Researcher: How does a nanobody grip a mostly helical surface where greasy side chains lie among charged ones? It has to cover the nonpolar patches without leaving buried polar groups unpaired. The target is the addiction module toxin RelE from Gammaproteobacteria.

Target sequence: MLTLEYATQFKKDFKKIAKLPIPDVVEVGHVIKLLQLGETLPDKYVDHMLSGNWQGYRDCHVKPDLLLIYKADNNSLKLARIGTHSELFR

Starting nanobody: ELQLVESGGGLVQAGGSLTVSCAASGRTFSDYSMGWSRQAPGKERELVAVILITDLTSYADTVKGRFTISRDNAKNTLYLQMNSLKPEDTAMYYCAAVTPASVEKNYWGQGTQVTVSG

Modelled complex:
Amino acid sequence: MLTLEYATQFKKDFKKIAKLPIPDVVEVGHVIKLLQLGETLPDKYVDHMLSGNWQGYRDCHVKPDLLLIYKADNNSLKLARIGTHSELFR
Amino acid sequence: ELQLVESGGGLVQAGGSLTVSCAASGRTFSDYSMGWSRQAPGKERELVAVILITDLTSYADTVKGRFTISRDNAKNTLYLQMNSLKPEDTAMYYCAAVTPASVEKNYWGQGTQVTVSG
Repeated sequence: MLTLEYATQFKKDFKKIAKLPIPDVVEVGHVIKLLQLGETLPDKYVDHMLSGNWQGYRDCHVKPDLLLIYKADNNSLKLARIGTHSELFR
Repeated sequence: ELQLVESGGGLVQAGGSLTVSCAASGRTFSDYSMGWSRQAPGKERELVAVILITDLTSYADTVKGRFTISRDNAKNTLYLQMNSLKPEDTAMYYCAAVTPASVEKNYWGQGTQVTVSG
């Protein structure tokens, strides 16, 4: 099971997520757990590689406009950002 | 298998405070997002507080600002501190591991009764 690592900006992003309805917050936790276990995400989360400034990172859609940017390596899951498309890709 | 035992319920006056606890055995709390739900007679079960594996907490609007969820991973224990209690908070309180699926399939114990008179 991968060790969680949190970017400073992710911690700030995540505080805003606490204001969402509890079912949405629970789903965020669920997706992070699946990634920590190294499992392939269900297709509904639209998991894919990023490029450019985010080379080596992945993006998944916990909700249609709630995106998680992350990178998994051999031992760690690095959580970079979470938020809406406009917040993360302005 | 994660096994959960709730405790700490009781009778309290309106405006008072109470802490309920949930002890786990078998598995480690830090591997789960955890939550507290409650059910009053004749009402649907309501998820009132969650703490994610990342330690982020979230609350239902009905308890926000009054309830605080926390956990002690060394003791494998989940807590709910309830302040400014109202008669409407009277319910059986249950803890569980939470996922979208497990909201419907629960590892609930017998619960702990909180009764707020006033």

Modeller: Every structure and binding effect here is a computed prediction rather than a laboratory measurement. At the start, the binder's CDR2 supplies much of the contact, meeting target residues that include Y6, F14, V25 and I32. Its CDR3 lies against target V26, E27 and H30.

Researcher: What does F29V in the binder's CDR1 do?

Modeller: Predicted affinity increases, and this variant becomes the best design so far. Neither phenylalanine nor the smaller valine keeps a lasting contact with the target, so the contacts do not explain the gain. An effect on the loop's shape is possible.

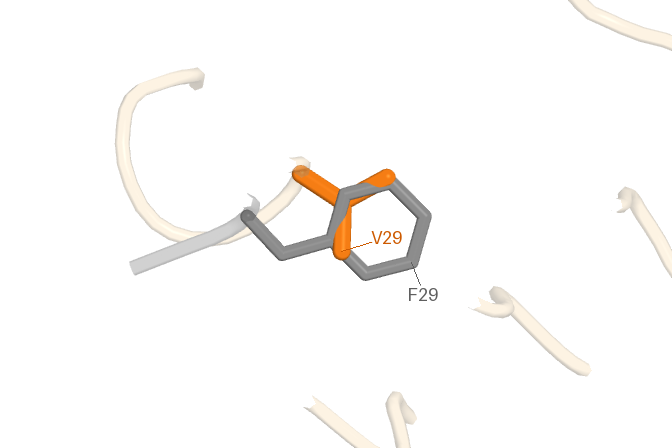
Binder substitution F29V, with the old side chain gray and the new one orange; target residues, blue in close-ups, are too distant to appear here. Only one of the repeated predictions is pictured each time, with dashes for its possible hydrogen bonds; a bond that most other predictions lack is treated as absent in the text.

Researcher: With V29 kept, what about L56F in CDR2?

Modeller: It is predicted to weaken binding, so leucine stays. Leucine touches target F14 and A18, whereas phenylalanine leaves A18 and meets the aromatic Y6, F10 and F14. Binder T54 also loses contact with F14. Aromatic rings often pack well together, so these contacts offer no clear reason for the loss.

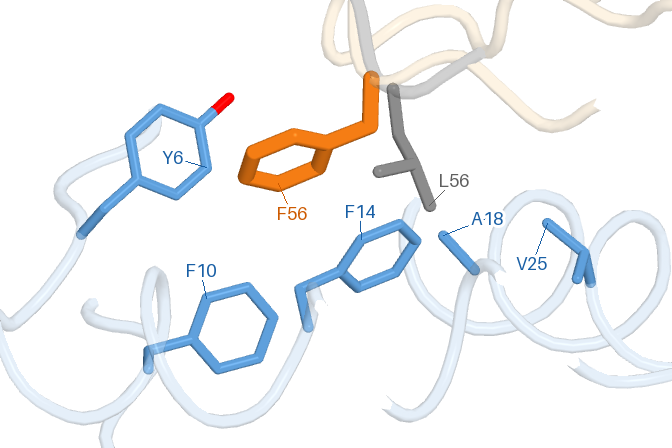
Binder substitution L56F beside target Y6, F10, F14 and A18.

Researcher: And L56F together with V103S in CDR3?

Modeller: The pair is predicted to be harmful and is dropped. The ring makes the same exchange of contacts, and target F14 gains binder L52 while losing T54. Valine at 103 touches target P23 and V26, but serine has no stable partner. Giving up that nonpolar contact may cost something, though L56F is already unfavorable alone in this design.

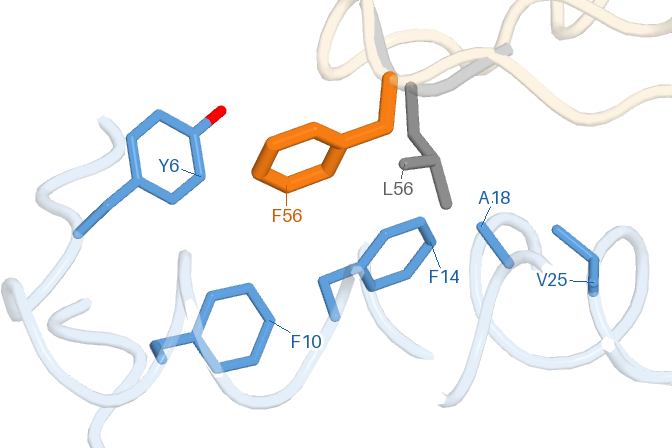
The L56F substitution of the paired variant, with target Y6, F10, F14 and A18.

Researcher: How does S58I in CDR2 fare?

Modeller: Predicted affinity decreases sharply, and serine is retained. Serine hydrogen-bonds to the backbone of target A18 and touches V25. Isoleucine touches both but has no hydroxyl for that bond. The binder also shifts, gaining contacts with target F14 and V26 while losing others, including the backbone hydrogen bond from its D31 to target K33. The missing hydroxyl and added bulk may both contribute.

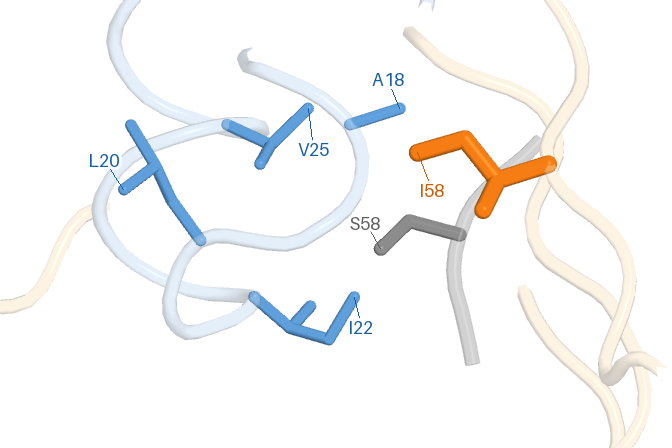
Binder substitution S58I among target A18, L20, I22 and V25.

Researcher: What happens with S33N in CDR1 plus L56I?

Modeller: Together they are predicted to strengthen binding, and both enter the best design so far. Serine only grazes target G29, while the longer asparagine rests against it and hydrogen-bonds to its backbone, which glycine's lack of a side chain leaves accessible. Isoleucine keeps leucine's contacts with target F14 and A18, and binder V103 loses target P23. The new bond is a plausible cause, but this variant cannot separate the substitutions.

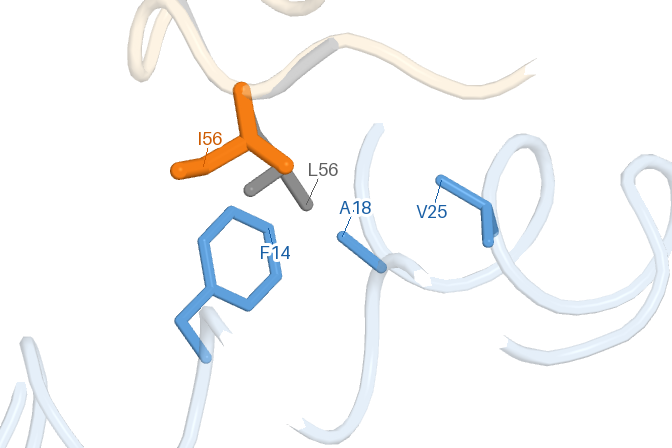
Binder substitution L56I near target F14, A18 and V25.

Researcher: On that design, what about I53Y in CDR2?

Modeller: It is predicted to be damaging, so isoleucine remains. Tyrosine keeps the contacts with target L4, I32 and K33, and adds hydrogen bonds to Q36 and the K33 backbone. However, binder N33 loses its bond to target G29, and binder T54 loses Y6 and I32. The larger ring seems to gain its bonds at its neighbors' expense.

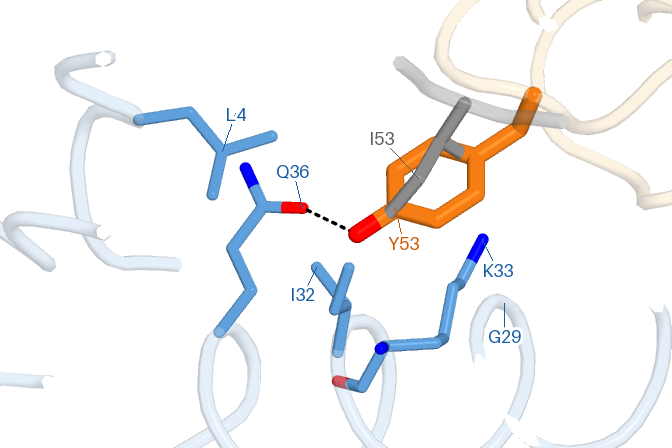
Binder substitution I53Y with target L4, G29, I32, K33 and Q36.

Researcher: And T54I, next along the loop?

Modeller: That is predicted to be tolerated, with affinity about the same, and is not carried forward. Both side chains are beta-branched and touch target Y6, F14 and I32. This suggests that threonine's shape matters more here than its hydroxyl.

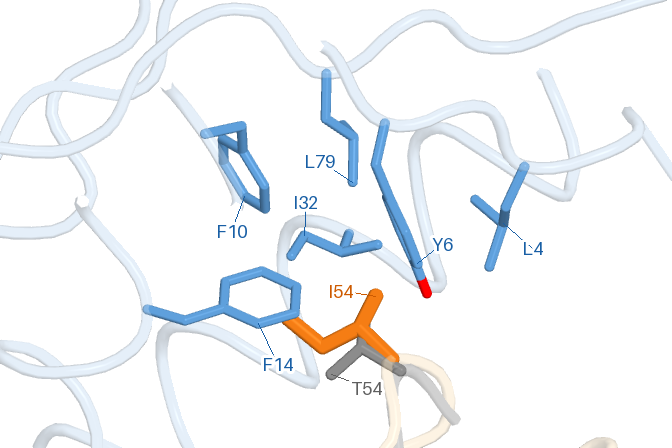
Binder substitution T54I facing target Y6, F14 and I32.

Researcher: What does S58I do now that N33 and I56 are present?

Modeller: It is again predicted to weaken binding greatly, and serine stays. Isoleucine touches target A18 and V25 but gives up the hydrogen bond to the A18 backbone. With no accompanying shift this time, the cause looks local: covering a polar backbone group without bonding to it is generally costly.

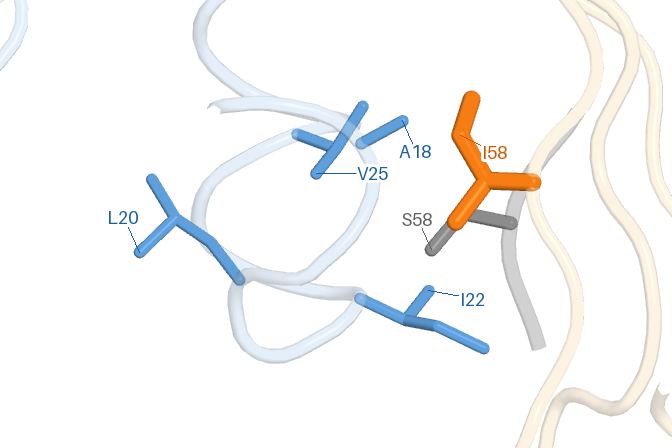
Binder substitution S58I beside target A18, L20, I22 and V25.

Researcher: What about I56F?

Modeller: Predicted affinity increases, making this the best design so far. Isoleucine touches target F14 and A18, while phenylalanine reaches Y6, F10, K11 and F14. Binder T54 gains a backbone hydrogen bond to target Y6, and binder S58 settles against A18.

This design differs from the unfavorable L56F variant only in having asparagine at 33. Asparagine is therefore predicted to help when F56 is present, and the ring's value in this aromatic patch appears to depend on how the rest of the binder sits.

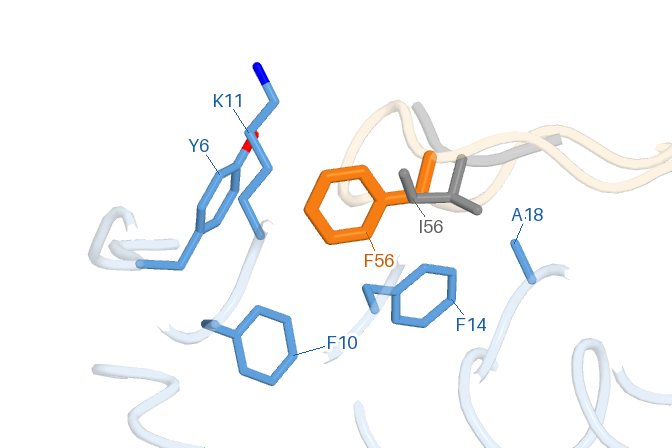
Binder substitution I56F with target Y6, F10, K11, F14 and A18.

Researcher: With F56 in place, how does T54Y do?

Modeller: It is predicted to be very harmful, so threonine is kept. Threonine touches target I32 and makes the backbone bond to Y6. Tyrosine touches L4 and I32 but loses that bond, and binder S58 loses its packing against target A18. Since isoleucine is tolerated at 54 in the earlier design, the likely difficulty is the ring's size.

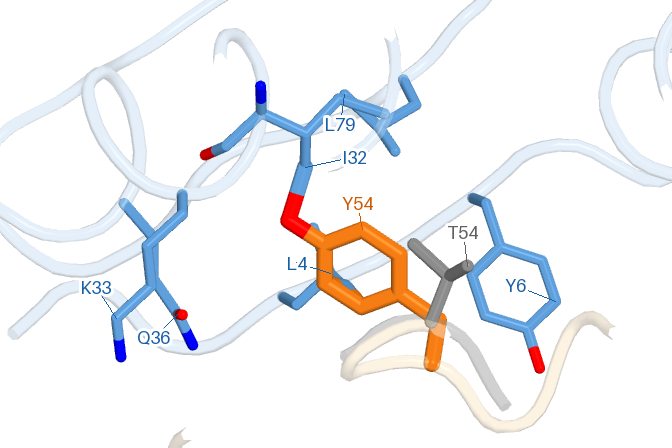
Binder substitution T54Y near target L4, Y6 and I32.

Researcher: What about F56L combined with S58M?

Modeller: Predicted affinity decreases steeply, and neither is adopted. Of the ring's target partners, leucine retains only F14. Methionine lies against target A18, I22 and V25 without serine's hydrogen bond. Binder T54 loses its bond to target Y6 and touches F14, which binder L52 leaves. The result fits a need for serine at 58, but either substitution could contribute.

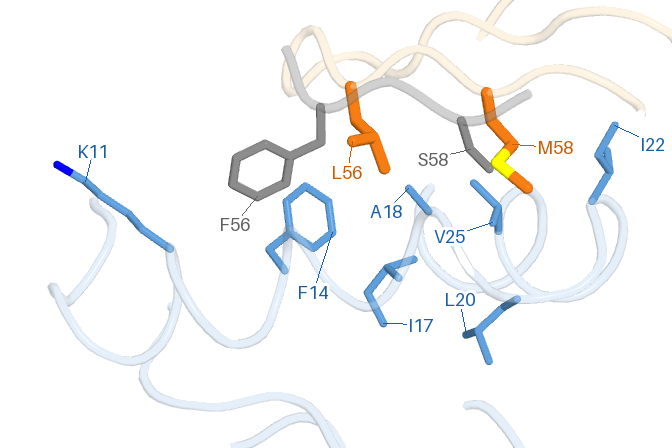
Binder substitutions S58M and F56L with target K11, F14, A18, I22 and V25.

Researcher: And N33L with S58F?

Modeller: This pair is predicted to be severely damaging and is set aside. The variant cannot be placed reliably on the target, so its contacts are unknown. The original side chains hydrogen-bond to the target backbone at G29 and A18, which neither replacement side chain can do. That may explain the loss, though the share of each is unclear.

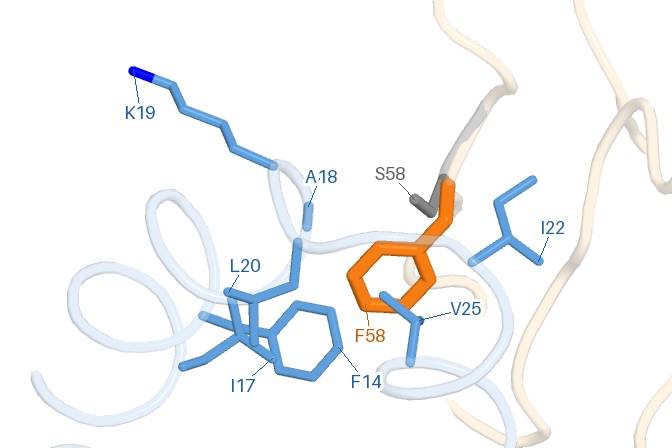
Binder substitution S58F, with the variant laid onto the earlier design's pose, near target A18, K19, L20, I22 and V25.

Researcher: What does N33P do alone?

Modeller: It is predicted to weaken binding substantially, so asparagine stays. Proline makes only faint contact with target G29, where asparagine both packs and hydrogen-bonds. Losing that attachment probably matters, and proline's rigid ring may also distort CDR1.

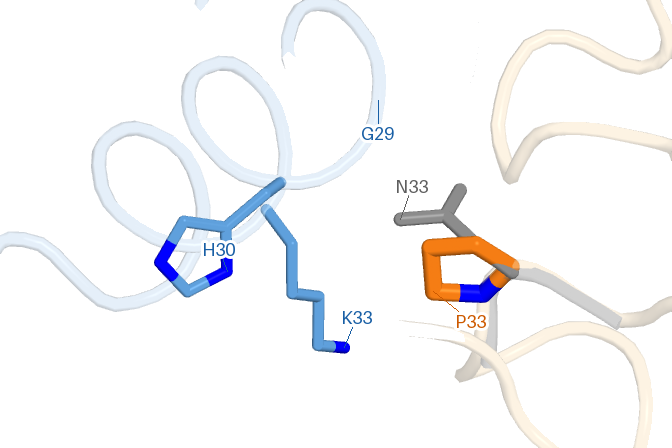
Binder substitution N33P opposite target G29, H30 and K33.

Researcher: How about T57M in CDR2?

Modeller: It is predicted to be harmless but brings no clear gain, and threonine remains. Either side chain merely brushes target A18, so the extra length of methionine apparently finds nothing to grip.

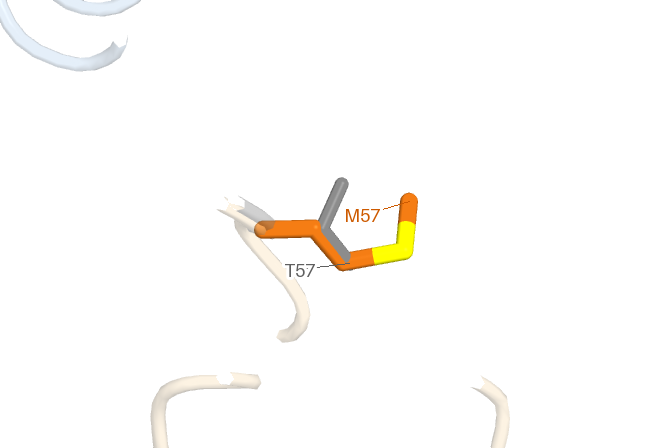
Binder substitution T57M, with no target residue near enough to be drawn.

Researcher: And L52Y in the same loop?

Modeller: Predicted affinity decreases greatly, and leucine is retained. Leucine fits against target F14, V25 and G29. Tyrosine keeps F14 and V25, but the binder shifts: its N33 comes away from target G29, and its framework L47 leaves I22. New contacts, including a backbone hydrogen bond from binder I53 to target Y6, evidently do not compensate. The ring is probably too large for this space against the helix.

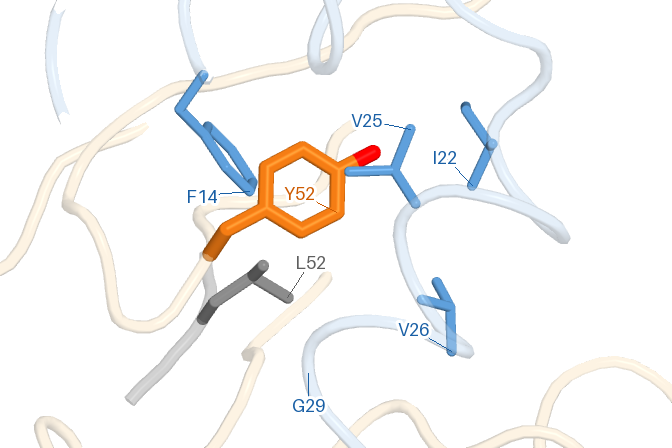
Binder substitution L52Y among target F14, I22, V25, V26 and G29.

Researcher: What about I53V?

Modeller: Predicted affinity is essentially unchanged, and the best design so far keeps isoleucine. The shorter valine still touches target L4 but no longer reaches I32 or K33, which suggests that those contacts add little from this position.

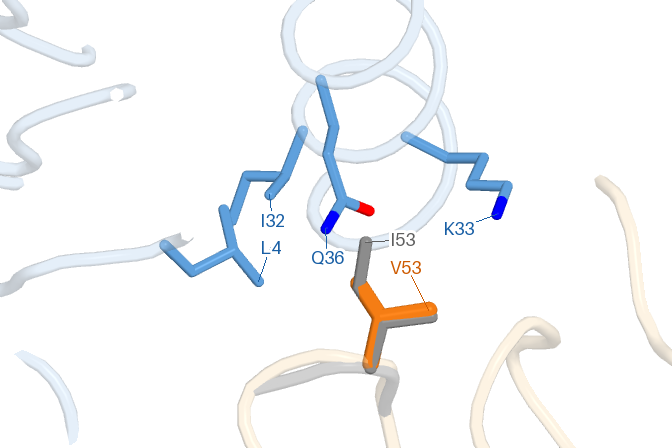
Binder substitution I53V beside target L4, I32, K33 and Q36.

Researcher: What happens with N33S and L52A together?

Modeller: They are predicted to be highly damaging, and neither is kept. No dependable binding arrangement emerges, so any explanation rests on the old contacts. Serine probably falls short of asparagine's bond to target G29, and alanine would leave a gap against F14 and V25. Their separate effects are unresolved.

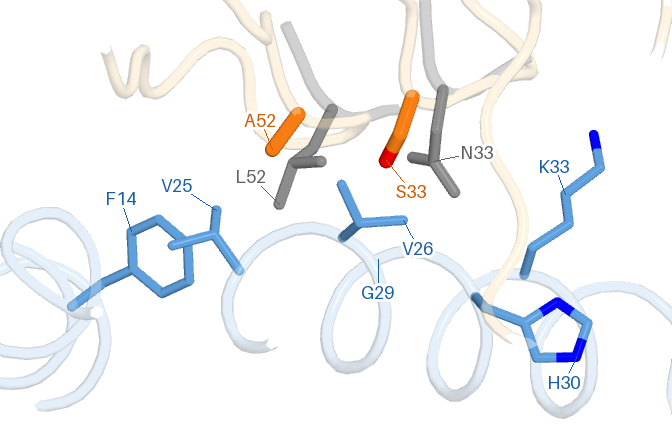
Binder substitutions L52A and N33S with target F14, V25, G29 and K33.

Researcher: Which design is best overall?

Modeller: The one carrying F29V, S33N and L56F, with position 56 reached by way of isoleucine. It is predicted to bind far more strongly than the starting nanobody, and its interface is modelled with confidence.

Final nanobody: ELQLVESGGGLVQAGGSLTVSCAASGRTVSDYNMGWSRQAPGKERELVAVILITDFTSYADTVKGRFTISRDNAKNTLYLQMNSLKPEDTAMYYCAAVTPASVEKNYWGQGTQVTVSG

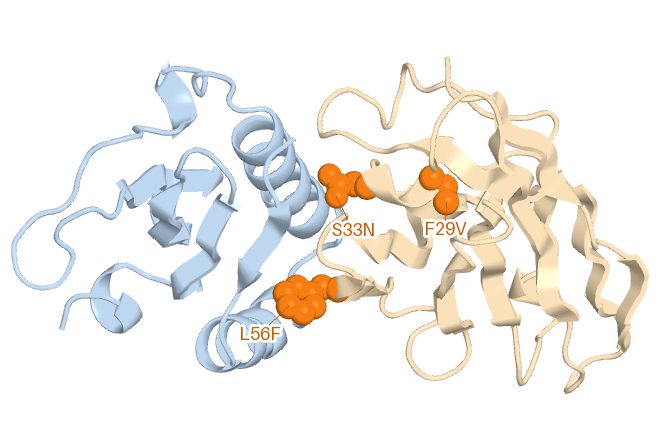
The whole final complex, with the target pale blue, the binder pale orange and the side chains that differ from the start as orange spheres.

Researcher: So what does this target want from a binder?

Modeller: The predictions favor a closely fitted nonpolar CDR2 surface, supported by small polar side chains that bond to the target's backbone. Those are binder S58, bonding to target A18, and binder N33, bonding to G29. Leucine suits binder position 52, against target F14, V25 and G29. Phenylalanine at 56 suits the target's Y6, F10 and F14 patch, but is favored only alongside N33. Compact branched residues suit 53 and 54, where T54 also makes a backbone bond to target Y6.

Away from the main contacts, valine is preferred to phenylalanine at binder position 29, and 57 accepts methionine. Binder L47 and V50 cover target I22, while V98 and P100 meet V26, E27 and H30, though no variant tests these positions.

The predictions argue against tyrosine at 52, 53 or 54, proline at 33, and bulky nonpolar residues at 58. Extra contacts are not expected to pay when they displace the existing hydrogen bonds to the backbone.